Engineer: What is the target?

Analyst: It is a toxin from Jannaschia aquimarina, possibly just one domain of the protein. The site is a mostly helical surface, together with a strand and loops near the start of the chain.

Engineer: The target sequence is MGERWTLTQRAEGDLADIWRFGVRKWSIEQADRYQDAILDVLDMLGRHPGIAPRRDHLLPGLRAFPHASHVIFYRATDPDRGGIEILRIGHGRQDWSALIR

The binder is a nanobody, numbered sequentially along its chain, and it starts as QVQLVESGGGLVQAEGSLRLSCLVSGDVFNLFSMGWYRQAPGKQREFVARIFSDGDIYYADSVRGRFTISKDNSKKTLYLQMGSLQPEDTAVYYCRLIGGSSYWGQGTQVTVSS

How does it sit on the target?

Analyst: The binder's Phe47, Arg50, Phe52 and Tyr58 surround the target's Trp19, while its Asp54 and Asp56 form salt bridges with the target's Arg20. All structures and changes in binding here are computed rather than measured.

Engineer: Does arginine in place of the binder's Ser102 make the association less stable?

Analyst: No, predicted stability is about the same. Ser102, in CDR3, has no steady contact, while arginine forms a salt bridge with the target's Asp43. An exposed charge pair may gain little over contact with water. The starting design stays.

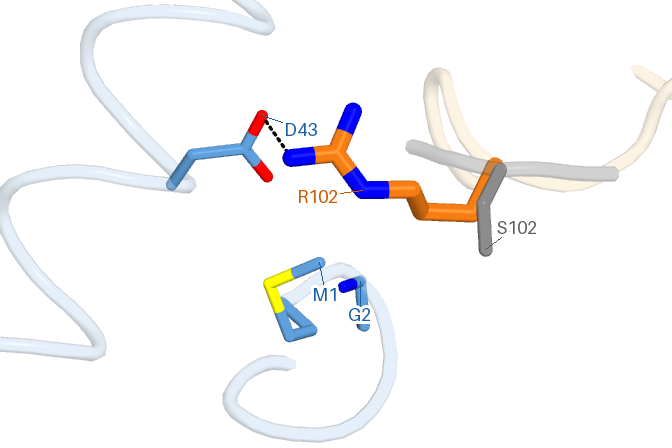
Arginine in place of Ser102 near target Met1, Gly2 and Asp43, with the old side chain gray, the new one orange and target residues blue. Throughout, dashed lines are the polar contacts of just the one model drawn; only those that persist from model to model count as bonds in the text.

Engineer: Does isoleucine in place of Arg50 make this binder stickier?

Analyst: No, it is predicted to be far less sticky. In CDR2, Arg50 lies against the target's Trp19 and hydrogen-bonds to its Gln35. With isoleucine, no reliable bound arrangement emerges. A short, nonpolar side chain probably cannot replace arginine's reach and polar tip, so Arg50 stays.

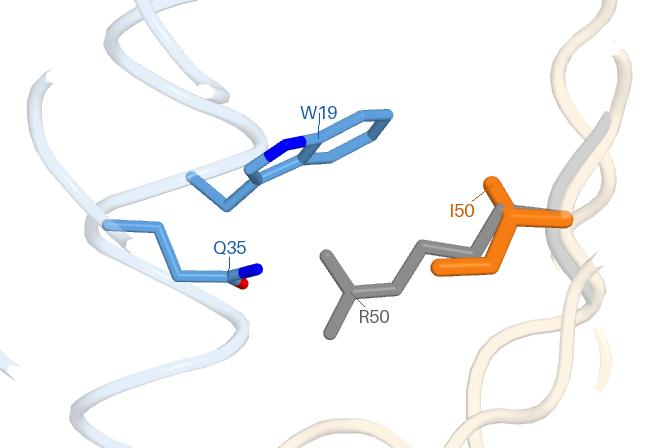
Isoleucine in place of Arg50, overlaid on the earlier pose beside target Trp19 and Gln35.

Engineer: Can I order lysine in place of Ser102 without worrying about losing binding?

Analyst: Yes, binding is expected to hold steady. Lysine only brushes the target's Glu3, and the binder's Phe32 picks up contact with the target's Leu7. Neither positive residue offers a clear advantage here, so the starting design remains the best design so far.

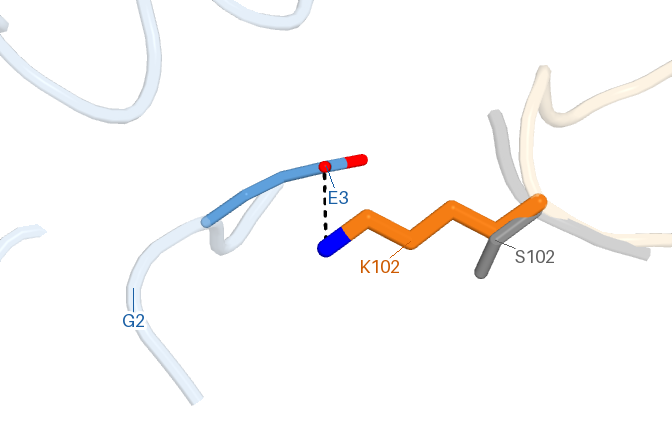
Lysine in place of Ser102, with target Gly2 and Glu3.

Engineer: Isoleucine in place of Phe52, aspartate in place of Tyr58 and isoleucine in place of Arg96: keep or toss, binding-wise?

Analyst: Toss; predicted binding is far worse. Phe52 and Tyr58 of CDR2 both cover the target's Trp19 and Arg20, and Arg96 of CDR3 pairs with its Asp36. The variant has no dependable placement on the target. Removing aromatic rings and a salt bridge together could explain that, but no single swap can be blamed.

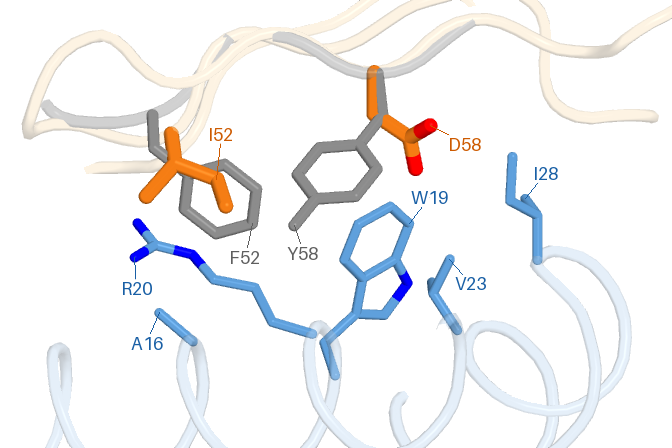
Isoleucine in place of Phe52 and aspartate in place of Tyr58, overlaid on the earlier pose near target Ala16, Trp19, Arg20, Val23 and Ile28.

Engineer: Is binding lost with glycine in place of Leu31?

Analyst: No, the prediction is a gain. Leu31, in CDR1, only grazes the target's Gln9 and Glu12, and glycine still grazes Glu12. The new contacts are in CDR3: Gly100 makes backbone hydrogen bonds to the target's Leu7 and Glu12, and Ser101 rests against its Glu3. Removing a little-used side chain may let the loops settle closer. This becomes the best design so far.

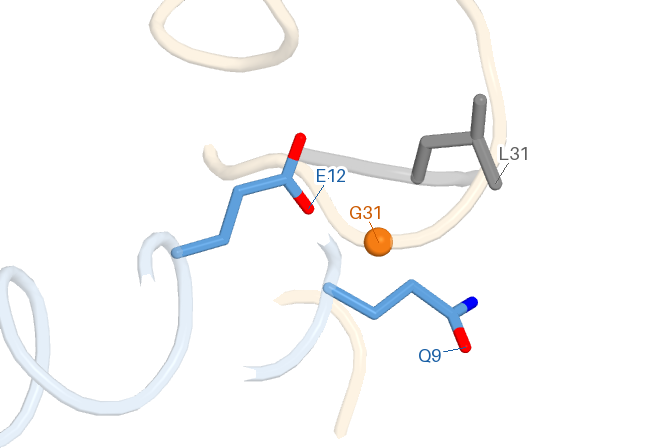
Glycine in place of Leu31, with target Gln9 and Glu12.

Engineer: Lysine in place of Gly99: good idea or bad idea for binding?

Analyst: Bad idea; predicted binding drops. Gly99 of CDR3 lightly touches the target's Glu12, whereas lysine lightly touches Glu3 and forms no salt bridge. The neighboring Gly100 loses its backbone bond to the target's Leu7. The loop may need glycine's small size or flexibility here, so Gly99 stays.

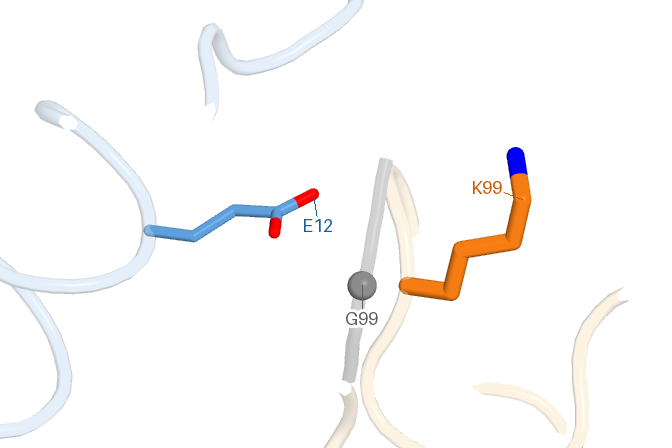
Lysine in place of Gly99, with target Glu12.

Engineer: Do tyrosine in place of Phe52, tryptophan in place of Asp54 and leucine in place of Ser101 make the association less stable?

Analyst: Yes, it is predicted to be far less stable. Beforehand, Phe52 sits against the target's Ala16, Trp19 and Arg20, Asp54 pairs with Arg20, and Ser101 meets Glu3. Afterward, the binder cannot be placed with confidence. Crowding and the lost charge are plausible causes, though the swaps cannot be separated. None carries forward.

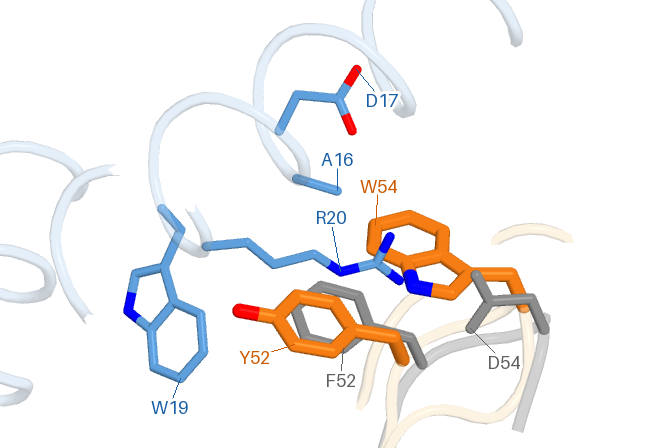
Tyrosine in place of Phe52 and tryptophan in place of Asp54, overlaid on the earlier pose near target Ala16, Asp17, Trp19 and Arg20.

Engineer: Does tryptophan in place of Tyr58 make the binder stickier?

Analyst: No, it is modelled as about equally sticky. Tyrosine contacts the target's Trp19 and Val23, and the larger ring adds Arg20 and Arg24. The binder shifts, so Ser53 bonds to the target's Glu12 and Ile98 reaches its Leu39, but Gly100 and Ser101 lose their hold on Leu7, Glu12 and Glu3. Gains and losses seem to cancel, and the swap is left out.

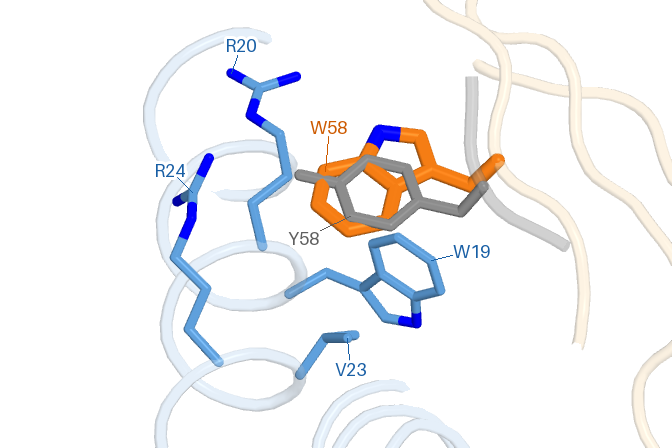
Tryptophan in place of Tyr58, with target Trp19, Arg20, Val23 and Arg24.

Engineer: Can I order methionine in place of Gly100 without losing binding?

Analyst: Yes, predicted binding holds steady. Glycine's backbone bonds to the target's Leu7 and Glu12 give way to methionine lying against Glu3 and Thr6. The binder's Ile98 gains the target's Leu39, while Ser101 leaves Glu3. It looks like an even trade of hydrogen bonds for packing, and the best design so far is unchanged.

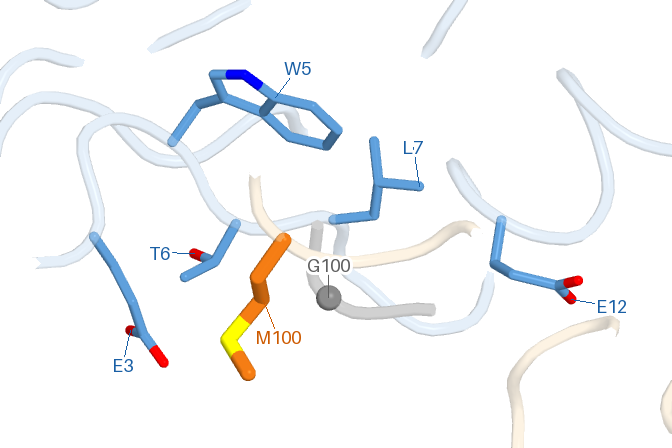
Methionine in place of Gly100, with target Glu3, Trp5, Thr6, Leu7 and Glu12.

Engineer: Isoleucine in place of Tyr58, serine in place of Gly100 and aspartate in place of Ser102: keep or toss?

Analyst: Keep; predicted binding improves. Isoleucine stays on the target's Trp19 and trades Val23 for Arg20, so a ring appears unnecessary there. Ser100 retains the backbone bond to the target's Leu7 but not the one to Glu12. Ser102 by now touches the target's Trp5, and aspartate adds Leu39. The contacts don't reveal which swap helps, and all three enter the best design so far.

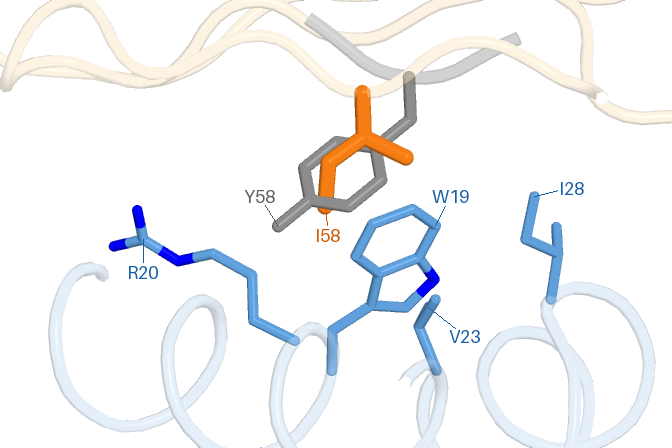
Isoleucine in place of Tyr58, with target Trp19, Arg20, Val23 and Ile28.

Engineer: Is binding lost with glycine in place of Phe52?

Analyst: Yes, it is predicted to decline. The phenyl ring covers the target's Ala16, Trp19 and Arg20, while glycine makes no lasting contact. The binder's Tyr103 also loses a hydrogen bond to the target's Glu3. This swap stands alone, so it suggests that the ring's nonpolar packing matters. Phe52 stays.

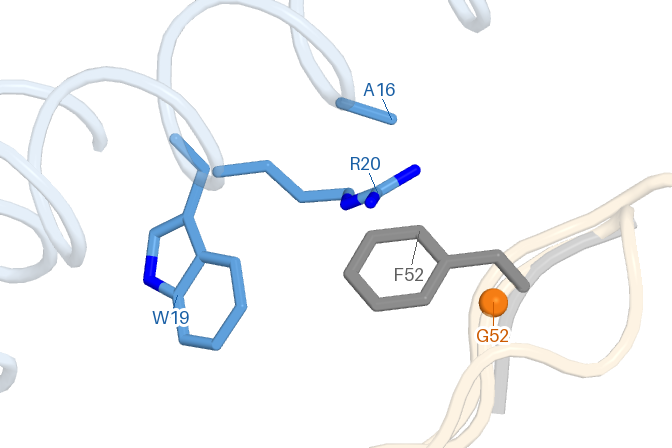
Glycine in place of Phe52, with target Ala16, Trp19 and Arg20.

Engineer: Tyrosine in place of Ser33, tyrosine in place of Asp54 and tryptophan in place of Tyr59: good idea or bad idea?

Analyst: Bad idea; predicted binding drops sharply. Ser33 of CDR1 hydrogen-bonds to the target's Glu12 through both backbone and side chain, while tyrosine leans on Ala16 instead. Tyr54 merely skims the target's Arg20, where aspartate makes a salt bridge. Position 59, in CDR2, grazes the target's Ile28 either way. The lost polar contacts may be responsible, but no swap is isolated, and all are dropped.

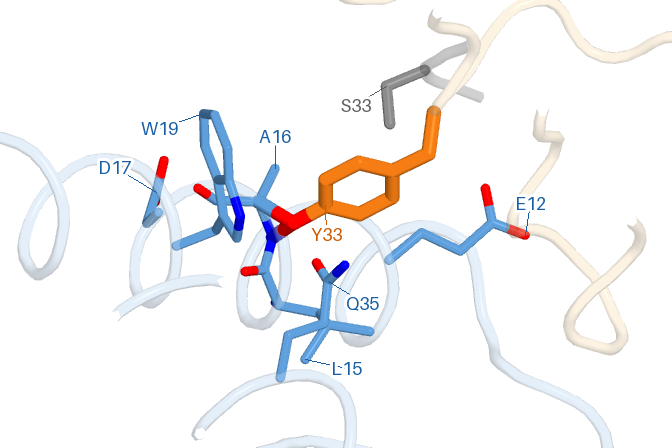
Tyrosine in place of Ser33, with target Glu12, Leu15, Ala16, Asp17, Trp19 and Gln35.

Engineer: Does tryptophan in place of Phe32 make the association less stable?

Analyst: No, computed stability is about the same. Both rings at this CDR1 position rest on the target's Gln9 and Glu12, and tryptophan also reaches Thr8. Extra contact with that polar surface apparently adds little, so Phe32 stays.

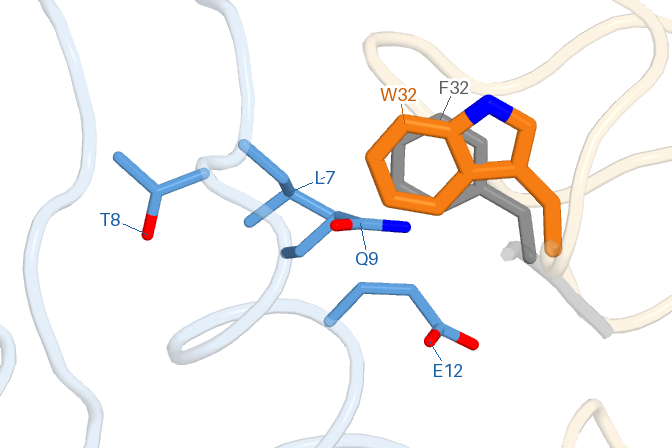
Tryptophan in place of Phe32, with target Leu7, Thr8, Gln9 and Glu12.

Engineer: Does aspartate in place of Ser33 make the binder stickier?

Analyst: No, it should be about equally sticky. Aspartate gives up serine's bonds to the target's Glu12 and just brushes Ala16. The binder's Ser100 gains a backbone bond to Glu12, which may compensate. Ser33 stays, but losing its bonds probably cannot by itself explain the drop with the design containing Tyr33.

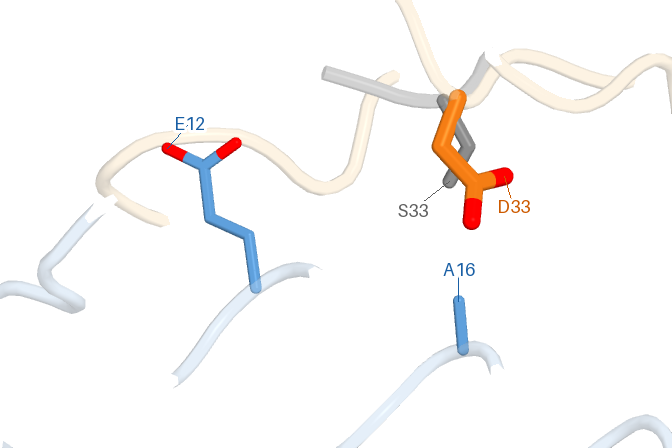
Aspartate in place of Ser33, with target Glu12 and Ala16.

Engineer: Can I order lysine in place of Arg96 without worrying about binding?

Analyst: Yes, binding is predicted to improve. Arginine's salt bridge to the target's Asp36 disappears, and lysine has only faint contact with Gln35 and Asp36. CDR3 rearranges, with Ile98 settling against the target's Trp5, Leu15 and Leu39. Meanwhile the binder's Ser100 loses its backbone bond to Leu7, Ser101 its packing on Glu3, and Asp102 its packing on Trp5. The slimmer lysine may allow hydrophobic packing that outweighs those losses. This becomes the best design so far.

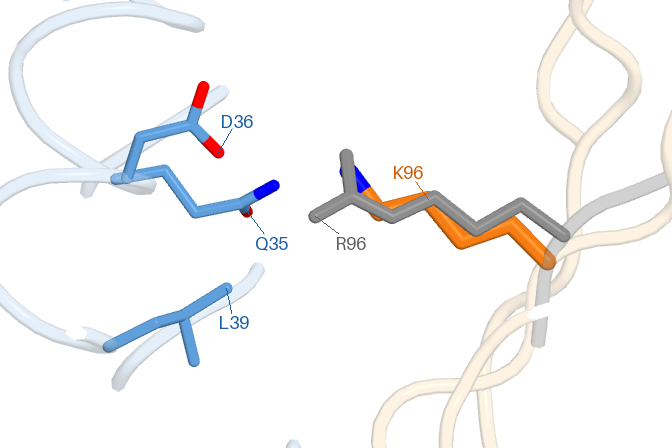
Lysine in place of Arg96, with target Gln35, Asp36 and Leu39.

Engineer: Phenylalanine in place of Ser101: keep or toss?

Analyst: Toss; predicted binding is far worse. Ser101 now lies against the target's Trp5 and hydrogen-bonds to the backbones of Arg4 and Trp5. Phenylalanine sits on Gly2 and Glu3 instead. The binder's Ile98 loses Trp5 and Leu15, and Phe32 loses Gln9, although Ser53 gains a bond to Glu12. The bulky ring probably pries CDR3 away from the target's strand.

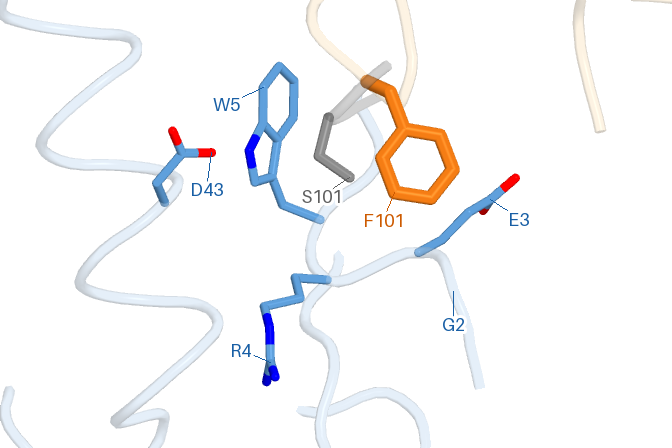
Phenylalanine in place of Ser101, with target Gly2, Glu3, Arg4, Trp5 and Asp43.

Engineer: Which design is best overall?

Analyst: The one carrying Gly31, Ile58, Lys96, Ser100 and Asp102. It is predicted to bind far better than the start, with a confidently modelled interface.

Its sequence is QVQLVESGGGLVQAEGSLRLSCLVSGDVFNGFSMGWYRQAPGKQREFVARIFSDGDIIYADSVRGRFTISKDNSKKTLYLQMGSLQPEDTAVYYCKLIGSSDYWGQGTQVTVSS

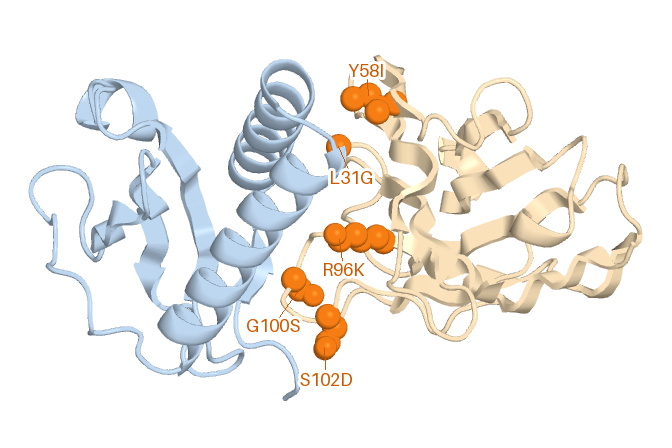
The whole final complex, with the target pale blue, the binder pale orange and side chains that differ from the start as orange spheres.

Engineer: What does this target want from a binder?

Analyst: The predictions favor covering the target's Trp19 and Arg20 with a long, polar-tipped Arg50, an aromatic Phe52 and a hydrophobic residue at 58. Acidic Asp54 and Asp56 pair with Arg20, and framework Phe47 and Tyr37 meet the target's Trp19 and Asp32, though none of these four is tested alone.

They also favor a compact CDR3 along the target's strand, with Gly99 bonding to Leu7, Ser101 to Arg4 and Trp5, and hydrophobic Ile98 nestled among Trp5, Leu15 and Leu39. Glycine is preferred to leucine at binder position 31, and lysine to arginine at 96.

They argue against isoleucine at 50, stripping the ring from 52, putting large side chains at 99 or 101, and adding several bulky residues at once. Larger rings at 32 or 58 and a positive charge at 102 bring no clear predicted gain.